# Nanobody variants against a Flavobacteriaceae phosphoglycerate mutase

The target was phosphoglycerate mutase from Flavobacteriaceae.

Target sequence: MKKLVLLLSVLMAIACNSDKTESSAEINSEKMTQYYFIRHAEKDTVNAQDKDPLLTEQGIKRAENWAKVFKEIPFDLIYSSDYKRTKSTAQIIADSQKKKVQLYNSKKLNDTDFQENTKGKTVLVIGHSNTNPKFVNYILGQEKYQELSEENHGSLFIVNVSQDSTKSSQVLHIN

Starting nanobody, numbered sequentially along the chain: EVQLVESGGGLVQAGGSLRLSCVASGITVSGRRMAWYRQPPGNERDWVATIYGDSTYYADSVKGRFTVSRDNAKNTLYLQMNSLEPEDTATYYCWDYRSFIWGQGTLVTVSS

The predicted pose of the binder on its target:
């Protein structure tokens, strides 16, 4: 009984492989593009004149929590703006997934290069309370979201762009 | 001012061991998220190991061979490197995630 079942399984697998090798119509592998947007974690506010403040210890803990939240979402690309607080937040998550941190062009949100590089991929973007909603709105092509308050470090924007350019978004709040 | 000073690098034969040290000033290493990175000649910096509180994390390429630890009394981070291979040849850097400060690095050369 076991040996007969194994032989039938092998024959079916071989036959299926032969038929599938002849079909090339399914080779188009263009996938849905998924974007995940989070703000940098808590920054040091003691020196108001510091234009590039570091993360606080609370910010480090939040970034570690983000790494846990994303444990089952393998990112293809992880992007950050060019600030210490965004890069440190991104680096903690990137280390947990053995990825490099890349920079997006903060002067041209959702530019052609960003769109080409991210097409069909699962992407994390670490930005700011003011630029993340703008970035999401640019991807959506509509004014759906307003700036986040400076106290909000837990909002996660999820944006999907399908092959036919249909777009959807949702926001989760993770404290 | 925050400073991280690495030491303990050198020339070692494959299969050998080295212990790297990173002495910190301007910060307290206790409980702090800190890491070792390495930069092979002509390549980008690669993550090696992280310590945060009592937890340690390792890149797949060094897991089981390298151990990160700290001595809070000496304000020093360590990287114990065992079973060294030529692929481990790099400048090794200590890094602090909060201050965004790198050390100056210490060169490890592993000969075959």
């Amino acid at each position: 009984m076991k040996k007969l079942v194994l032989l039938l399984s092998v024959l079916m697998a071989i036959a299926c492989n032969s038929d599938k090798t002849e079909s090339s119509a399914e080779i188009n592998s263009e996938k849905m593009t998924q974007y995940y947007f989070i703000r940098h974690a808590e920054k040091d506010t003691v020196n108001a004149q510091d234009k590039d403040p570091l993360l606080t210890e609370q910010g480090i803990k939040r970034a570690e929590n983000w790494a846990k939240v994303f444990k089952e979402i393998p990112f293809d690309l992880i992007y950050s703006s060019d600030y210490k607080r965004t890069k440190s937040t991104a680096q903690i998550i990137a280390d947990s997934q053995k990825k490099k941190v890349q920079l997006y062009n903060s002067k041209k949100l959702n530019d052609t290069d960003f769109q080409e590089n991210t097409k069909g991929k699962t992407v994390l973007v670490i930005g700011h309370s003011n630029t993340n909603p703008k970035f999401v709105n640019y991807i959506l092509g509509q004014e759906k979201y307003q700036e986040l308050s400076e106290e909000n470090h837990g909002s996660l924007f999820i944006v999907n762009v399908s092959q036919d350019s249909t777009k959807s978004s949702q926001v989760l709040h993770i404290n | 001012e925050v400073q991280l000073v690495e030491s303990g690098g050198g020339l070692v034969q494959a299969g050998g061991s080295l212990r790297l040290s990173c002495v910190a000033s301007g910060i307290t290493v206790s409980g702090r998220r800190m890491a070792w990175y390495r930069q092979p000649p002509g390549n980008e910096r690669d993550w090696v190991a992280t310590i945060y509180g009592d937890s340690t994390y390792y890149a797949d390429s060094v897991k089981g061979r390298f151990t990160v630890s700290r001595d809070n009394a000496k304000n020093t981070l360590y990287l114990q490197m065992n079973s060294l291979e030529p692929e481990d040849t790099a400048t090794y850097y200590c890094w602090d995630y909060r201050s965004f400060i790198w050390g100056q690095g210490t060169l490890v050369t592993v000969s075959s």

Every structure described here, and every gain or loss in binding, was a computational estimate rather than a measurement.

## The CDR3 loop

Candidate 1 carried R98T + S99T, and as a result of these edits, predicted affinity fell sharply. In the parent, at this point the starting nanobody, R98 lay against the target's T56 and I60, while its neighbor S99 only grazed the target's L54. The variant could not be placed on the target with confidence, so there were no new contacts to inspect. Threonine is short and branched, and it may have been unable to cover the surface that arginine's long chain reached. Because both positions changed together, neither edit could be blamed alone, and both were dropped.

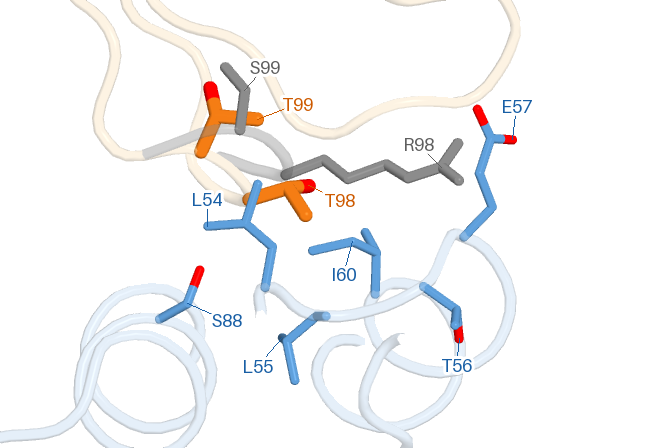
R98T + S99T, with old side chains in gray, new ones in orange and target residues, including L54, T56 and I60, in blue. These views use one predicted model apiece and draw its polar contacts as dashes; some don't hold up in repeat predictions, and the text doesn't count them.

Candidate 2 was Y97W, and after this edit the nanobody was expected to bind far more loosely. The parent's Y97 did several jobs: it rested against the target's helical residues I92 and D95, hydrogen bonded to D95, and made a backbone hydrogen bond to the target's S88. With tryptophan, no reliable bound arrangement emerged. Tryptophan is still aromatic, but it is larger and lacks the hydroxyl, which suggested that this site needed a closer match in shape and hydrogen bonding than a ring alone could supply. Y97 stayed.

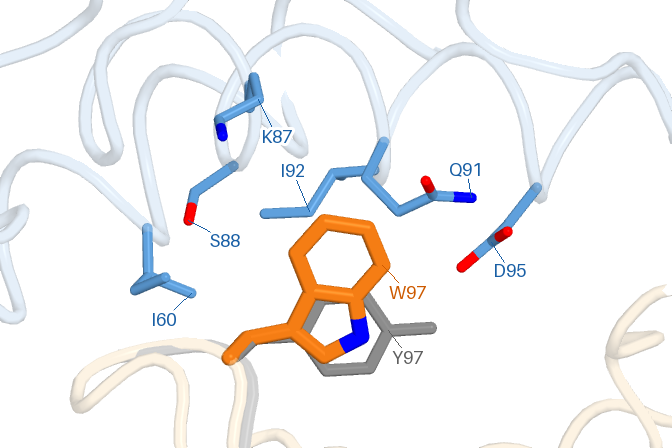
Y97W, with the variant laid onto the parent's pose, near target residues S88, Q91, I92 and D95.

Candidate 3 combined Y97R + F100W, and versus the parent it was predicted to bind far worse. Besides the contacts of Y97, the pair put at risk those of F100, whose ring sat against the target's K84 and K87. Lysines have long hydrocarbon stems beneath their charged tips, so they can offer a good surface to a nonpolar side chain. The modelled complex was too uncertain to show what either new residue did, and the two effects could not be separated. The parent was kept.

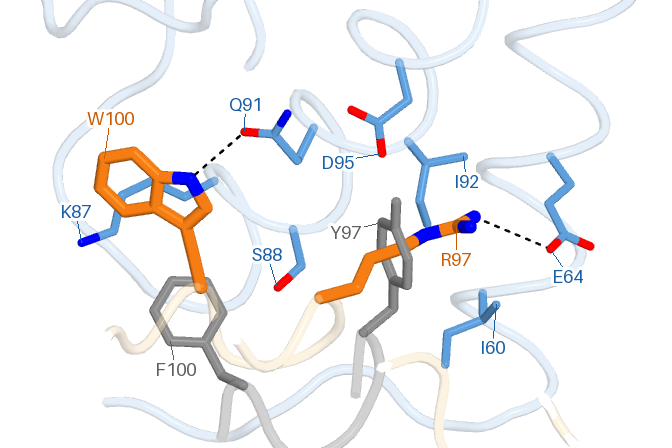
Y97R + F100W, shown with target residues including K87, S88, I92 and D95.

## CDR2 and the helix bearing the target's E64

Candidate 4, the Y52F + F100S variant, was a much weaker predicted binder when set against the parent. Y52, in CDR2, had leaned on the target's I60 and E64, and phenylalanine removed only its hydroxyl. Serine at position 100 removed the whole ring that had met the target's K84 and K87. That was the larger chemical change and a plausible source of the loss, but with paired edits and no trustworthy placement of the variant, this remained a guess. Neither edit was carried forward.

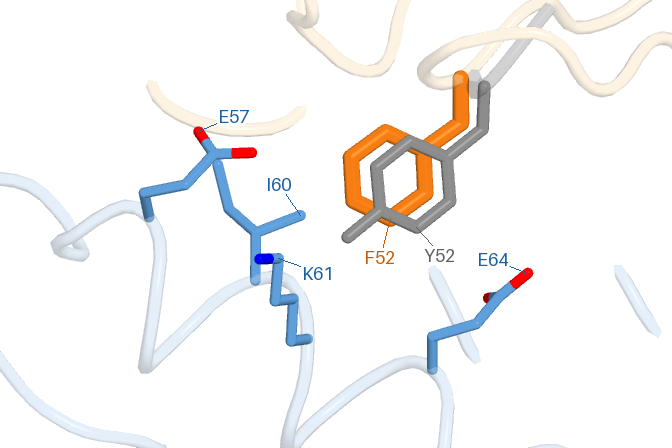
The Y52F edit beside target residues E57, I60, K61 and E64.

Candidate 5 carried Y52S, and as a result, computed affinity increased. Tyrosine's packing against the target's I60 and E64 gave way to a hydrogen bond from serine to E64. A small hydroxyl-bearing side chain is a natural partner for a carboxylate, and it may have fitted more comfortably at a spot where the binder's R33 also reached I60 and formed a salt bridge with E64. Here a well-placed polar contact seemed to be worth more than the surface covered by a large ring. This candidate became the parent.

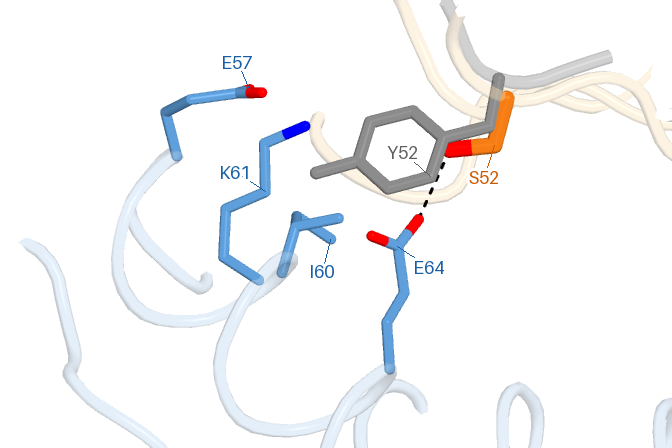
Y52S beside target residues E57, I60, K61 and E64.

## CDR3 between the target's loop and helices

Candidate 6 added S99N, after which the nanobody was expected to bind more tightly. Serine had made only glancing contact with L54, in a loop of the target, and asparagine did the same. The contacts therefore did not explain the gain. Asparagine can adopt backbone shapes that suit turns, so an effect on the conformation of CDR3 was possible, though unproven. S99N joined Y52S in the parent.

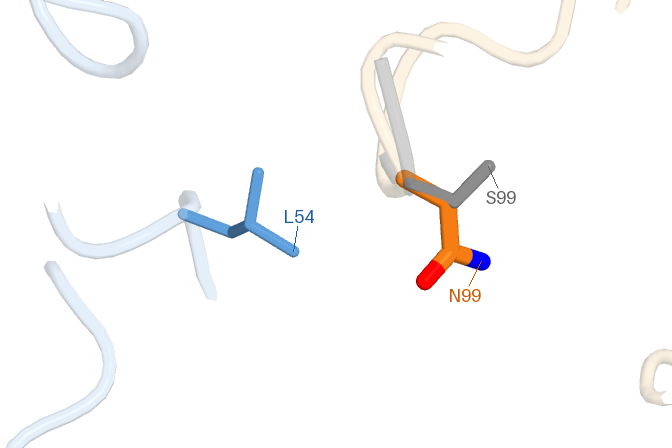
S99N next to the target's L54.

Candidate 7 was Y97Q, which was modelled as binding far worse than the parent. Glutamine settled against the target's I60 and I92, but it lost the packing and hydrogen bond with D95, along with the backbone hydrogen bond to S88. A close approach between two positive charges, the binder's K63 and the target's K98, also disappeared, yet any relief from that did not rescue the variant. Although glutamine can form hydrogen bonds, its flexible chain apparently could not stand in for a hydroxyl held out on a rigid ring. The edit was discarded.

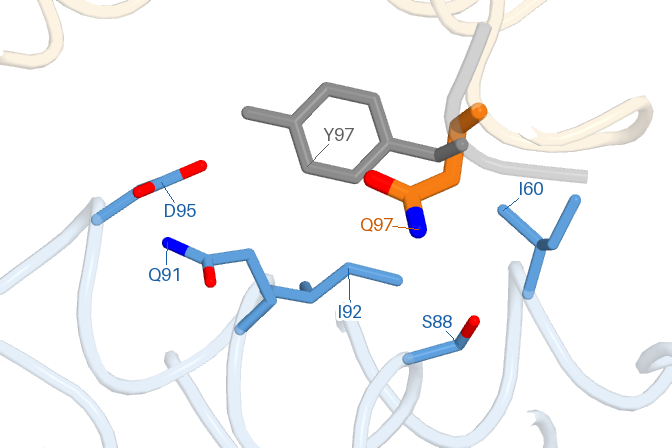
Y97Q among target residues I60, S88, Q91, I92 and D95.

Candidate 8, the N99R variant, was a weaker predicted binder than the parent. Like asparagine and serine before it, arginine only brushed the target's L54, so its extra length bought no new contact. The binder's K63 again ceased to sit close to the target's K98, which should if anything have helped. The contacts left the loss unexplained, but a residue with almost no direct hold on the target could evidently move the prediction in either direction. N99 was retained.

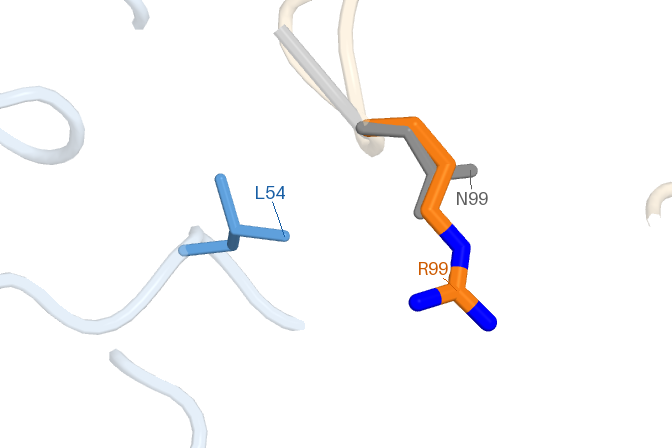
N99R next to the target's L54.

Candidate 9 carried Y97R alone, and as a result, predicted affinity dropped steeply. Where tyrosine had engaged the target's S88, I92 and D95, arginine left the nanobody without a dependable binding position. A positive side chain might have seemed a good partner for the acidic D95, but opposite charges help only if the geometry suits them. The result also suggested that Y97R could have been enough to sink candidate 3, leaving the effect of F100W unknown. The parent did not change.

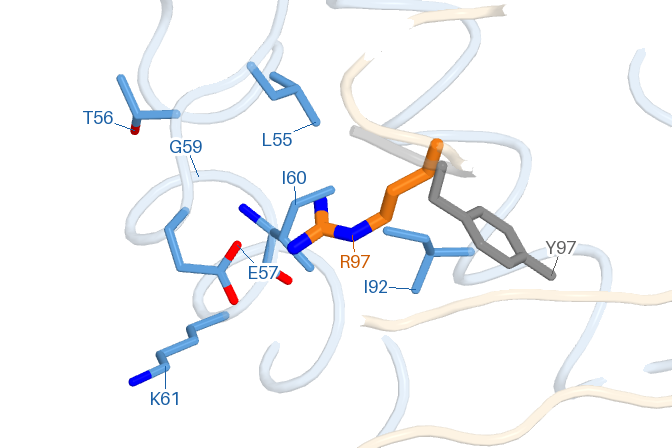
Y97R, with the variant laid onto the parent's pose, near target residues including T56, E57, I60 and I92.

Candidate 10 was R98Y, and after this edit the nanobody was expected to bind more loosely. In the current parent, R98 lay along the target's T56, E57 and I60 and formed a salt bridge with E57. Tyrosine still touched E57 and I60 but gave up both T56 and the salt bridge. Next door, the binder's Y97 stopped packing against the target's D95, and the like-charge approach of binder K63 to target K98 was lost as well. Position 98 appeared to benefit from both reach and positive charge, and a ring replaced only part of that. R98 was kept.

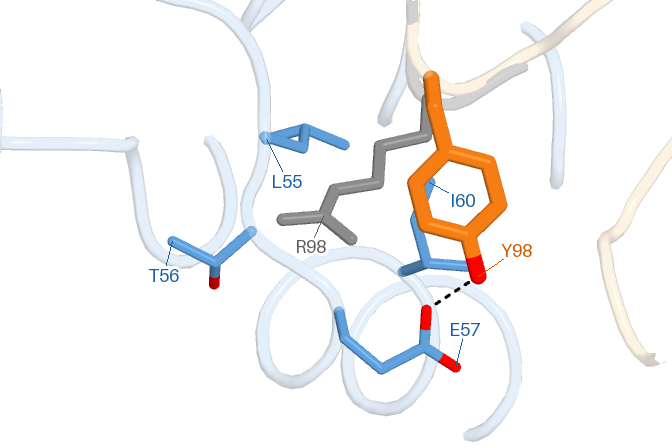
R98Y with target residues L55, T56, E57 and I60.

Candidate 11 was F100E, and versus the parent it was computed to bind far worse. Phenylalanine had rested on the target's K84 and K87, whereas the glutamate variant produced no convincing complex. An acid beside lysines looked attractive on charge alone. However, exposed lysine tips are already well solvated, and glutamate is costly to strip of water, so the useful interaction was probably nonpolar contact with the lysine stems. The edit was not kept.

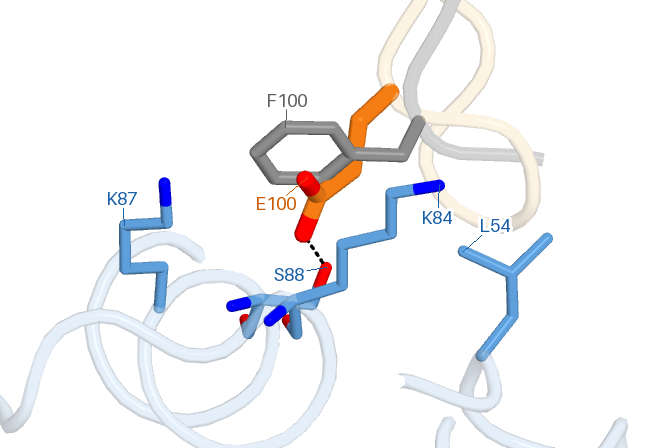
F100E with target residues L54, K84, K87 and S88.

Candidate 12, the Y97W + R98Y variant, was a far weaker predicted binder when set against the parent. It replaced both the tyrosine that hydrogen bonded to the target's D95 and the arginine that paired with the target's E57, and its position on the target could not be established. Each edit had already been unfavorable alone, Y97W on an earlier parent, and nothing indicated that the new rings compensated for each other. Both were dropped.

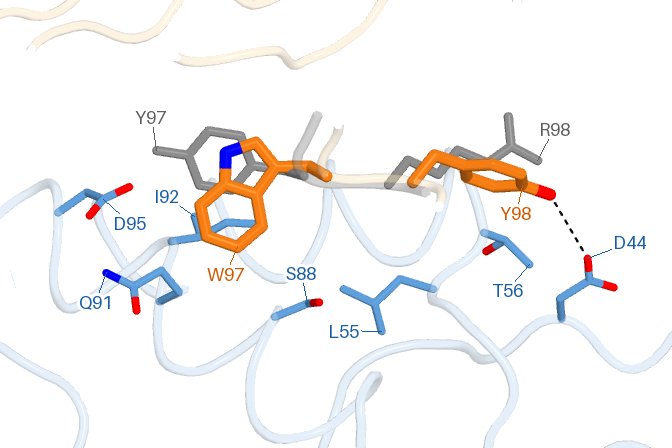
Y97W + R98Y, shown with target residues including T56, S88, I92 and D95.

Candidate 13 carried F100H, and as a result, computed affinity decreased. Histidine kept contact with the target's K87 but exchanged K84 for S88. Elsewhere, the binder's R32 gained a salt bridge to the target's E57, and R98 gained a hydrogen bond to the backbone of the target's L55, while the binder's D60 no longer packed against the target's K98. The added polar contacts did not translate into a net gain. As with glutamate, though less severely, greater polarity at position 100 seemed to be a poor match for the lysine stems. The parent stood.

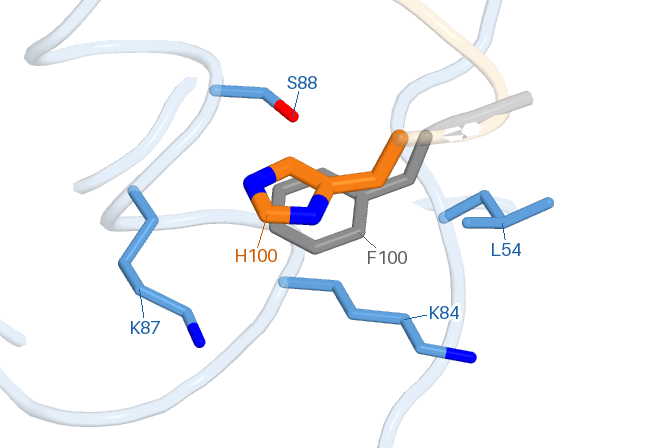
F100H with target residues L54, K84, K87 and S88.

## CDR1 with edits in the other loops

Candidate 14 combined R33Y + F100L, and after these edits the nanobody was expected to bind more tightly. In CDR1, tyrosine preserved arginine's packing against the target's I60, E64 and I92, but lost the salt bridge to E64. In CDR3, leucine met the target's K84 and S88, where phenylalanine had met K84 and K87. The binder's R98 gained a hydrogen bond to the backbone of the target's L55 and lost its packing on E57, and binder K63 no longer sat near target K98.

Leucine fitted the idea that position 100 preferred a nonpolar side chain, but neither edit was tested alone, so the gain belonged to the pair. Both entered the parent.

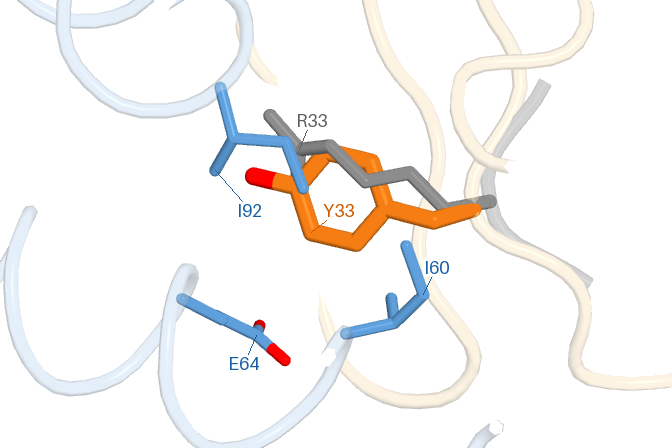
The R33Y edit against target residues I60, E64 and I92.

Candidate 15 carried Y33R + A59I, and versus the parent it was predicted to bind better. The returning arginine kept the contacts with the target's I60, E64 and I92 and restored the salt bridge to E64. Its chemistry suited this mixed patch, with a hydrocarbon stem for the isoleucines and a charged end for the glutamate. In CDR2, isoleucine at position 59 only skimmed the target's K98, as alanine had, and the binder's R98 picked up packing against the target's T56. The salt bridge was the most visible explanation, but a contribution from A59I could not be excluded. Both edits were kept.

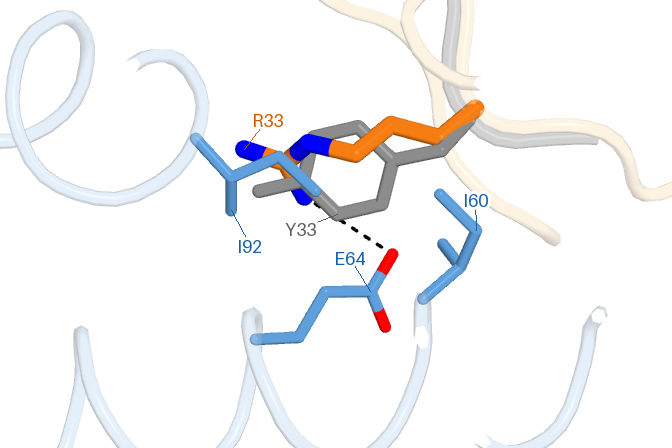
The Y33R edit against target residues I60, E64 and I92.

## The whole interface

Candidate 15 was the best design overall. It differed from the start by Y52S + A59I + S99N + F100L and was predicted to bind far better, with a confidently modelled interface.

Final sequence: EVQLVESGGGLVQAGGSLRLSCVASGITVSGRRMAWYRQPPGNERDWVATISGDSTYYIDSVKGRFTVSRDNAKNTLYLQMNSLEPEDTATYYCWDYRNLIWGQGTLVTVSS

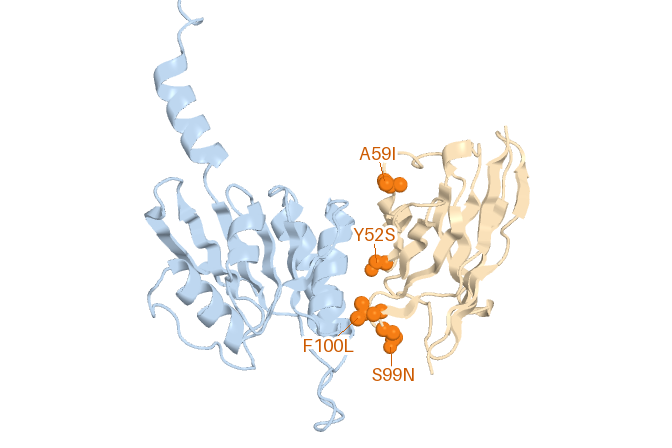
The final complex, with the target in pale blue, the nanobody in pale orange and the side chains that differ from the start as orange spheres.

The predictions favored a binder anchored by Y97, which in the final model met the target's S88, Q91, I92 and D95. Tryptophan, glutamine and arginine there each caused a large predicted loss. Around the target's E57, I60 and E64, the favored design combined packing with polar partners for the acids: R98 and R32 paired with E57, R33 paired with E64, and a small S52 hydrogen bonded to E64. Single edits supported arginine over tyrosine at position 98 and serine over tyrosine at position 52, whereas position 33 appeared to tolerate either arginine or tyrosine.

At binder position 100, the predictions favored nonpolar leucine or phenylalanine against the target's K84 and K87. They preferred asparagine at position 99 for reasons the contacts did not reveal, and the separate value of I59 remained unknown. The framework also took part, although it was never varied: Y37 hydrogen bonded to the target's Q91 and D95, W47 lay against its D95 and K98, R45 and D46 engaged its K100, and D60 paired with its K98. The changes to avoid, by these predictions, were replacing Y97, giving up the long positive side chain of R98, and putting a polar or acidic residue at position 100 merely because lysines lay nearby.